# Fitting a minibinder to the helices and loops of SufBD

The starting design was a 94-residue minibinder that laid its second strand and nearby loops across a mostly helical face of the bacterial SufBD protein. All structures here were computed, as was every verdict on whether a mutation helped, hurt or preserved binding; nothing was measured.

Target sequence: MEIIDKLKCLYDGDTKNAYAALRELEALSEHENILYPYVDKFIAMLKNEKYVVRVRGFRLLCKQAKWDRDNKINKAIDDILHAVHDEKPTAVRQVLQYLEFIVSYKKELHAEIKQAVLSIDCSRFKDSMRPLITKDITHLLQLIDKK

Starting binder: EIIELDADTDDPAGKEILKDFKKAIKKLRKENPGFKFDDLEDFDFSPLMASGKGEKPEAAEYDPDEQIITLYLKDENGQYTALKIPAEEALKNN

A model of the two together, with the target as the first chain:
Amino acid sequence: MEIIDKLKCLYDGDTKNAYAALRELEALSEHENILYPYVDKFIAMLKNEKYVVRVRGFRLLCKQAKWDRDNKINKAIDDILHAVHDEKPTAVRQVLQYLEFIVSYKKELHAEIKQAVLSIDCSRFKDSMRPLITKDITHLLQLIDKK
Amino acid sequence: EIIELDADTDDPAGKEILKDFKKAIKKLRKENPGFKFDDLEDFDFSPLMASGKGEKPEAAEYDPDEQIITLYLKDENGQYTALKIPAEEALKNN
């Protein structure tokens, strides 16, 4: 299956198909820069009305950090960091977890990432989710402080 | 550093929590016969986590892409154990 066809699967109405495609594309980005030409597409996905599409785009975008020779992530960092304020708590968790990939490769962005993460209003999260998001925030801040 | 347990775990604490959760979700579904996968995305698990006789999970979430409910237990050392329950199994009539 061609890359462009697999990227279309990220919008599949069958969630199992879309998630399988996400997992395959993430695995490709571990060792190859083949998805890097599509960074602008992943940035556009961050504005989708469906939060699963926003999260899939965010995950793939973060996986491009090791390949981002043109600093496309840096140029779009404000749009990317807006995702920490996603209306869905599960999306916020995935955003915080995947920001670690940007932290690992983009030391120049650490101050902006830290400021965005510290700005998260944790009082808006339901009791079942608040401890998890708090843990994710603490973990990410510790990673930034070590680098 | 999260220990993960499947819904088929042999761990006694995990089994008791799963039993308590399934009982609570069964009661919820009786009171809301139309409850389905889409309702899990915005669902507050806090009331369900407080019921039952076993250990009380500290946190819970639903991942709509994986379609998995995760219950988090915290031990006395602050270590989390995650019990992962497929939504399909949680919503099964039995």

Binder residues D42, E61 and D65 formed salt bridges with target K88, R93 and R56, respectively. Binder Y72 and Y80 rested against target L132 and K135, while the binder loop from P64 to E66 covered target Y19, Y51 and V52. Each candidate was built on the best design so far, called the baseline.

## Strand 2 and the acidic loops

Against the target, the candidate with E41→R, S46→D, Y62→E and Y80→M was predicted to perform far worse than the starting baseline. Binder Y62 had made a backbone hydrogen bond to target T90, and binder Y80 had leaned on target K135, while the other two positions only grazed the surface. The candidate could not be placed reliably. An arginine near target K88 and K126 may have been repelled, but any of the four mutations could have contributed.

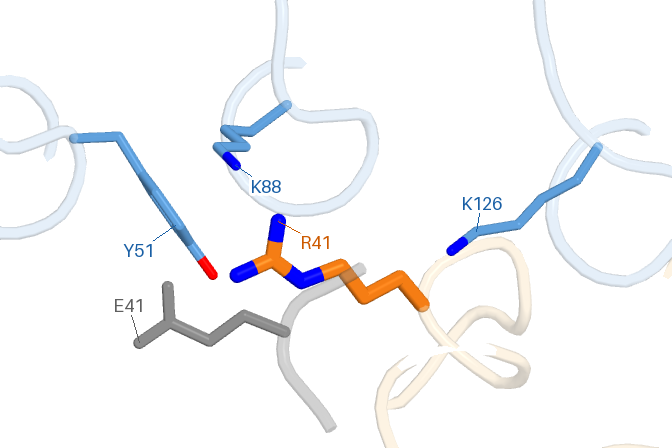
E41→R near target Y51, K88 and K126, with the old side chain gray, the new one orange and target residues blue. Here and below, any dashes link polar atoms that lie close in one sampled model; the text counts only contacts that most of the models share.

The thing to know about D42→S with M49→Q is that the pair weakened the predicted interaction. Binder D42 had formed a salt bridge with target K88 and a backbone hydrogen bond to target K126, whereas the uncharged serine merely brushed K126. The glutamine did not keep methionine's contact with target S128, and binder A60 lost its backbone hydrogen bond to that serine too, suggesting that the loosening reached strand 2.

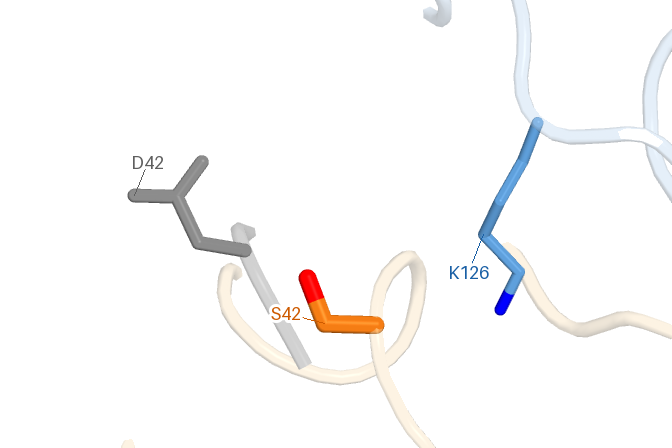
D42→S beside target K126.

Consider Y62→Q with E66→L, which made computed binding much worse. Binder E66 had lain against target Y19 and hydrogen-bonded to it, and no dependable pose emerged after the change. Since binder Y62 had been linked to target T90 by a backbone bond, its ring may have mattered for supporting the strand, though the two mutations were not separated.

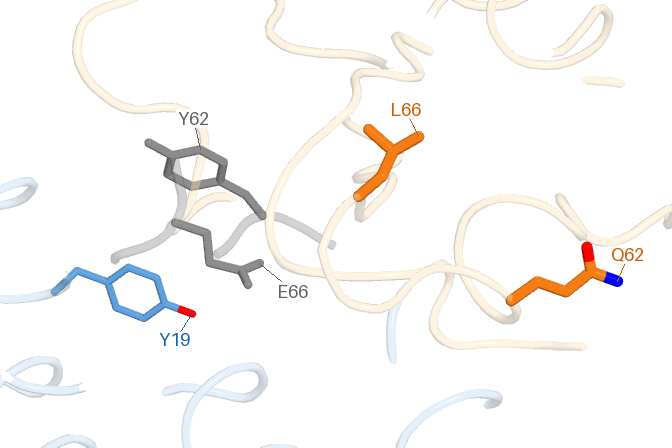
Y62→Q and E66→L with target Y19.

Relative to the baseline, F43→H, E58→Y, A59→I and E66→K made a far poorer predicted binder. The original residues had contacted target K126, P131, L132 and Y19, in that order. The larger side chains on strand 2 might have crowded the target helix carrying P131 and L132, but the new complex was too uncertain to show this.

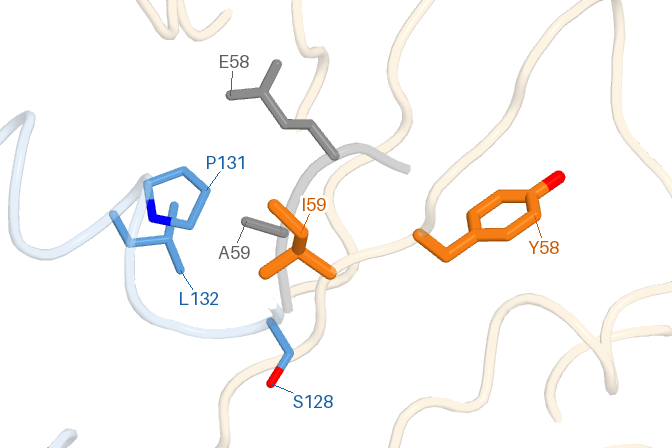
A59→I and E58→Y near target S128, P131 and L132.

## Strand 3 and positions outside the interface

When E41→D and Y72→I were modeled, the complex was destabilized. Binder Y72 had hydrogen-bonded to target R93 while touching target L132. Isoleucine, which has no hydroxyl, lost the bond and settled against target S128, M129 and L132 as the binder shifted. The new D41 engaged target K88 and K126, but binder D42, F43 and D44 gave up contacts with those same lysines. The gains, including new packing by binder I2, apparently did not cover the losses.

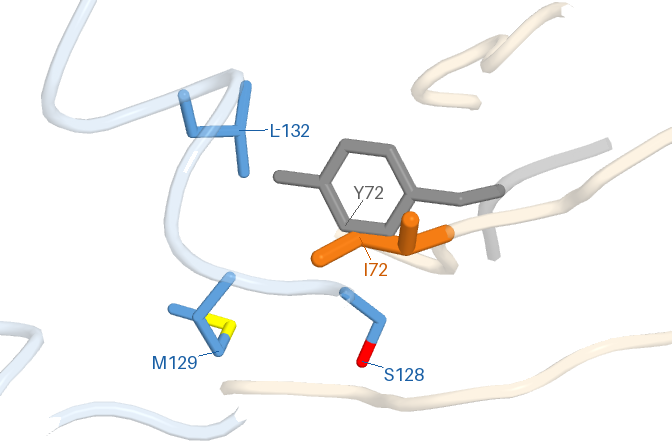
Y72→I with target S128, M129 and L132.

G14→L with G52→L appeared to improve binding in the predictions. Neither binder position, one in helix 1 and the other in a loop, held a lasting target contact before or after. The only gain was elsewhere, with binder I2 against target K135. Replacing glycine restricts the backbone and could have steadied the fold, but the contacts do little to explain the result. Both leucines were carried into the new baseline.

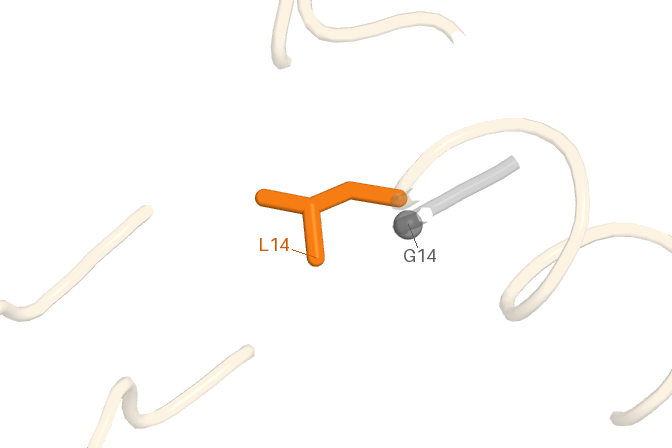
G14→L, with no target residue close enough to be drawn.

## The loops facing target Y19 and K126

Against the target, the candidate carrying A60→Y, Y62→Q, D65→Y and E66→F was computed to do far worse than this baseline. Binder D65 had paired with target R56 and touched target Y19 and V52, with binder E66 also holding Y19. Binder A60 and Y62 had supplied backbone hydrogen bonds. No convincing arrangement remained. Aromatic rings might seem suited to a patch of tyrosine and valine, but they cannot replace a carboxylate's attraction to arginine, and their bulk may not have fitted.

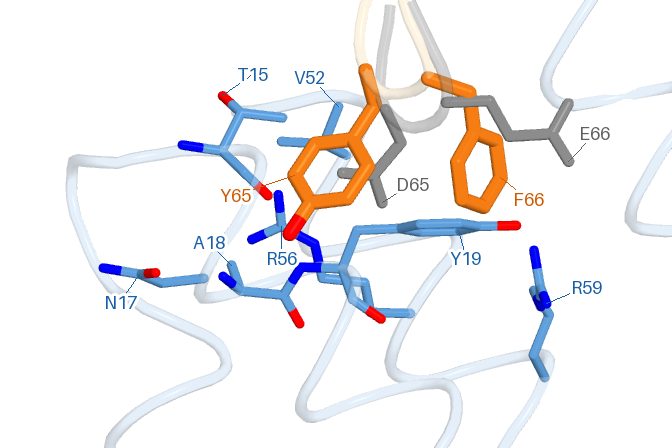
D65→Y and E66→F among target residues including Y19, V52 and R56.

The thing to know about F43→S with E66→G is that it greatly weakened the modeled interaction. The serine hydrogen-bonded to target T90 in place of phenylalanine's backbone bond to target K126. The glycine hardly reached target Y19, where glutamate had both packed and hydrogen-bonded, and the backbone bond between binder A60 and target S128 disappeared. Trimming both side chains may also have left the loops too flexible.

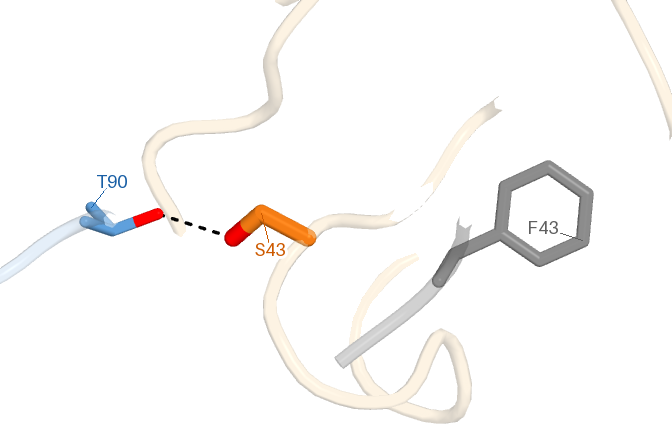
F43→S beside target T90.

Consider E41→K with D44→L, which sharply worsened predicted binding. Binder E41 had skimmed target Y51 and K88, and binder D44 had rested on target K126. The candidate had no trustworthy pose, but charge offers a plausible explanation: the mutations removed acids and added a positive charge beside the target's lysines.

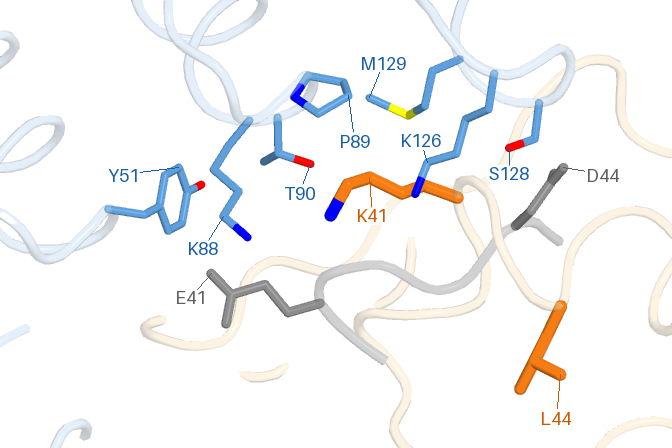
D44→L and E41→K near target residues including Y51, K88 and K126.

## Strand 2 opposite target R93

Relative to the baseline, E1→R with E61→W gave a much poorer binder in the calculations. Binder E1 had formed a salt bridge with target K135. Binder E61 had formed one with target R93 while fitting against target M129 and L132. Tryptophan could in principle suit those hydrophobic neighbors, yet no clear binding mode emerged. Both mutations removed a charge partner, so neither can take the blame alone.

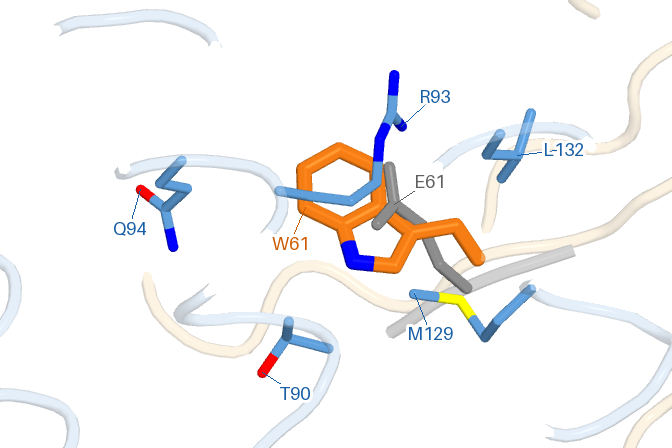
E61→W with target T90, R93, Q94, M129 and L132.

When S46→N and E61→Y were modeled, the complex was severely destabilized. In the baseline, binder S46 had hydrogen-bonded to the backbone of target S128. Asparagine can make such bonds too, although the placement was too doubtful to tell whether it did. Suspicion falls more naturally on position 61, where a large neutral ring again replaced the acid facing target R93.

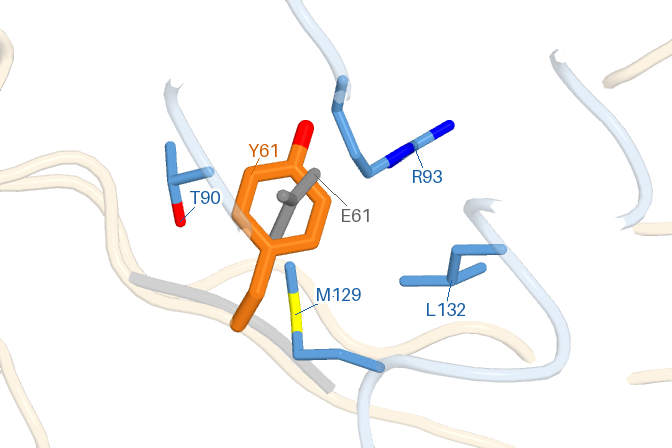
E61→Y with target T90, R93, M129 and L132.

## Around target Y51, K135 and S128

D20→N, E31→K, E58→S and P64→A together appeared to improve computed binding. The first two sat in binder helix 1, without stable target contacts, and position 58 traded a glancing contact with target P131 for one with target D127. Binder P64 had pressed against target Y51 and V52; alanine stayed on Y51 and added a backbone hydrogen bond to it. Unlike proline, alanine has a backbone NH and more freedom to turn, which may have helped, though it was not tested alone. Binder E61 also gained a hydrogen bond to target T90, while binder E88 lost a salt bridge to target K16. All four mutations entered the baseline.

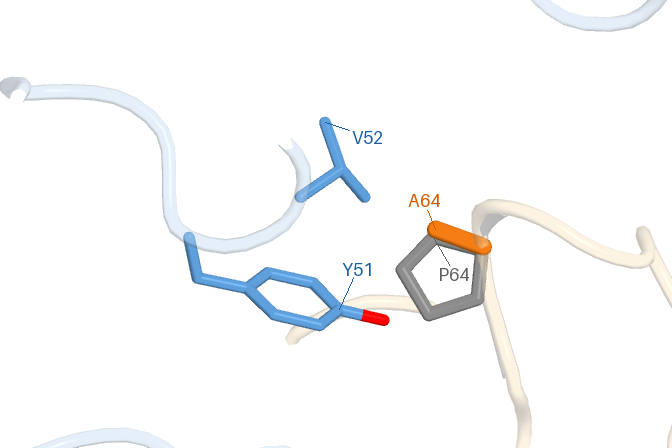
P64→A beside target Y51 and V52.

Against the target, the E16→K and Y80→Q candidate was predicted to perform about on par with the baseline. Binder position 16 stayed out of the interface. At position 80, ring packing against target K135 gave way to a hydrogen bond with the same lysine, and binder D63 picked up a hydrogen bond to target Q94. Lysine offers both a hydrocarbon stem and a polar tip, so the exchange may have been roughly even. Neither mutation was kept.

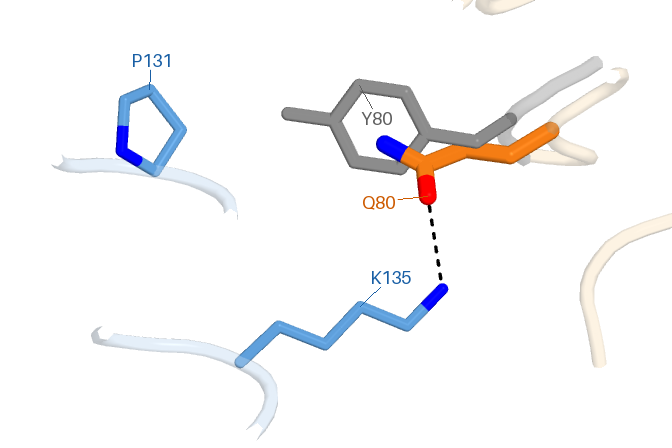
Y80→Q near target P131 and K135.

The thing to know about I2→E with S46→E is that the pair strengthened the predicted interaction. Binder position 2 left target K135 to form a salt bridge with target R93. Binder E46 kept the hydrogen bond to the backbone of target S128, added another to that serine, and lay against both it and target K126. Binder D44 also gained a salt bridge with K126, although binder M49 and A59 lost packing on target S128 and L132. Glutamate's reach and charge probably suited this basic surface. The shorter aspartate and asparagine had been tried at position 46 alongside other mutations, so a length preference remains unproven. Both glutamates joined the baseline.

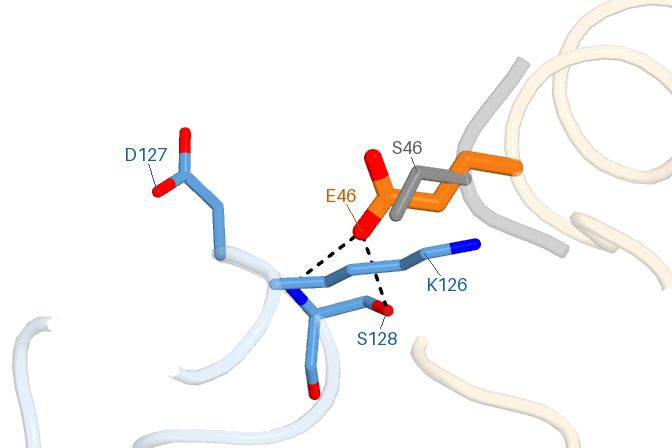
S46→E with target K126, D127 and S128.

## The partners of target K88 and R93

Consider E41→L with Y72→L, which left modeled binding far worse. Binder E41, once marginal, by now rested on target Y51 and formed a salt bridge with target K88. Binder Y72 still hydrogen-bonded to target R93 and touched target L132. A leucine side chain can supply neither polar interaction, which may explain why the candidate found no well-defined position.

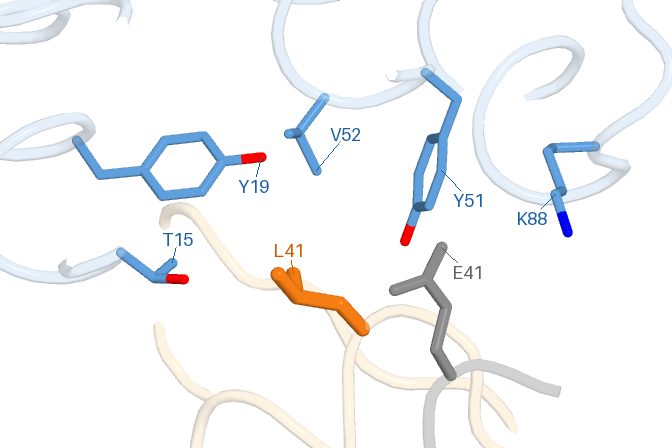
E41→L with target T15, Y19, Y51, V52 and K88.

Relative to the baseline, S58→N with E61→P produced a far poorer predicted binder. Binder S58 had scarcely met target S128, whereas binder E61 had paired with target R93 and lain against target M129. The new contacts could not be determined. Proline seems the likelier cause, since it removes the charge and tends to disrupt a strand.

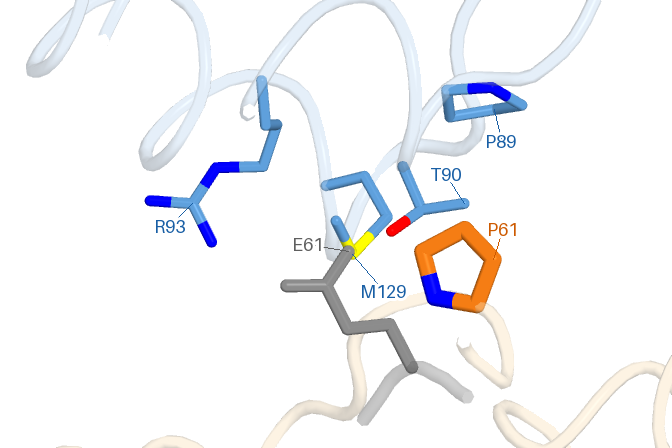
E61→P with target P89, T90, R93 and M129.

## The whole interface

The best design carried I2→E, G14→L, D20→N, E31→K, S46→E, G52→L, E58→S and P64→A. It was predicted to bind far better than the start, with a confidently modeled interface.

Final binder: EEIELDADTDDPALKEILKNFKKAIKKLRKKNPGFKFDDLEDFDFEPLMASLKGEKPSAAEYDADEQIITLYLKDENGQYTALKIPAEEALKNN

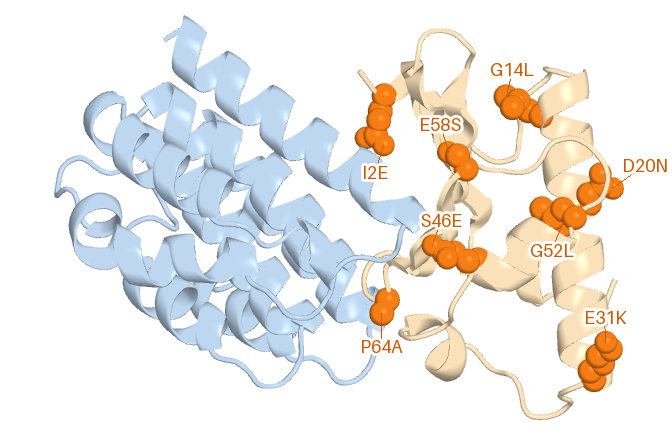
The final complex, with the target pale blue, the binder pale orange and side chains that differ from the start shown as orange spheres.

The predictions favored a binder that met this target's lysines and arginines with acids. Binder E2 and E61 paired with target R93, binder E41 and D42 with target K88, binder D44 with target K126, binder D65 with target R56, and binder E88 once more with target K16. Around these, the favored design placed a glutamate at 46 to hydrogen-bond with target S128, an alanine at 64 against target Y51, and a glutamate at 66 against target Y19. Tyrosine at 72 offered both a hydroxyl for target R93 and a ring for target L132, while position 80 accepted tyrosine or glutamine opposite target K135. Replacing binder glycines 14 and 52 with leucine was also favored, despite their lack of target contact.

The predictions argued against aromatics or proline at binder position 61, basic or hydrophobic residues at 41, aliphatic residues at 72, replacing F43 or Y62, and stripping acids from the contact loops. Because every candidate combined mutations, these preferences are inferred from groups of changes. A new contact was not sufficient in itself: the favored candidates made their gains while leaving the established acidic partners of target R56, K88 and R93 in place.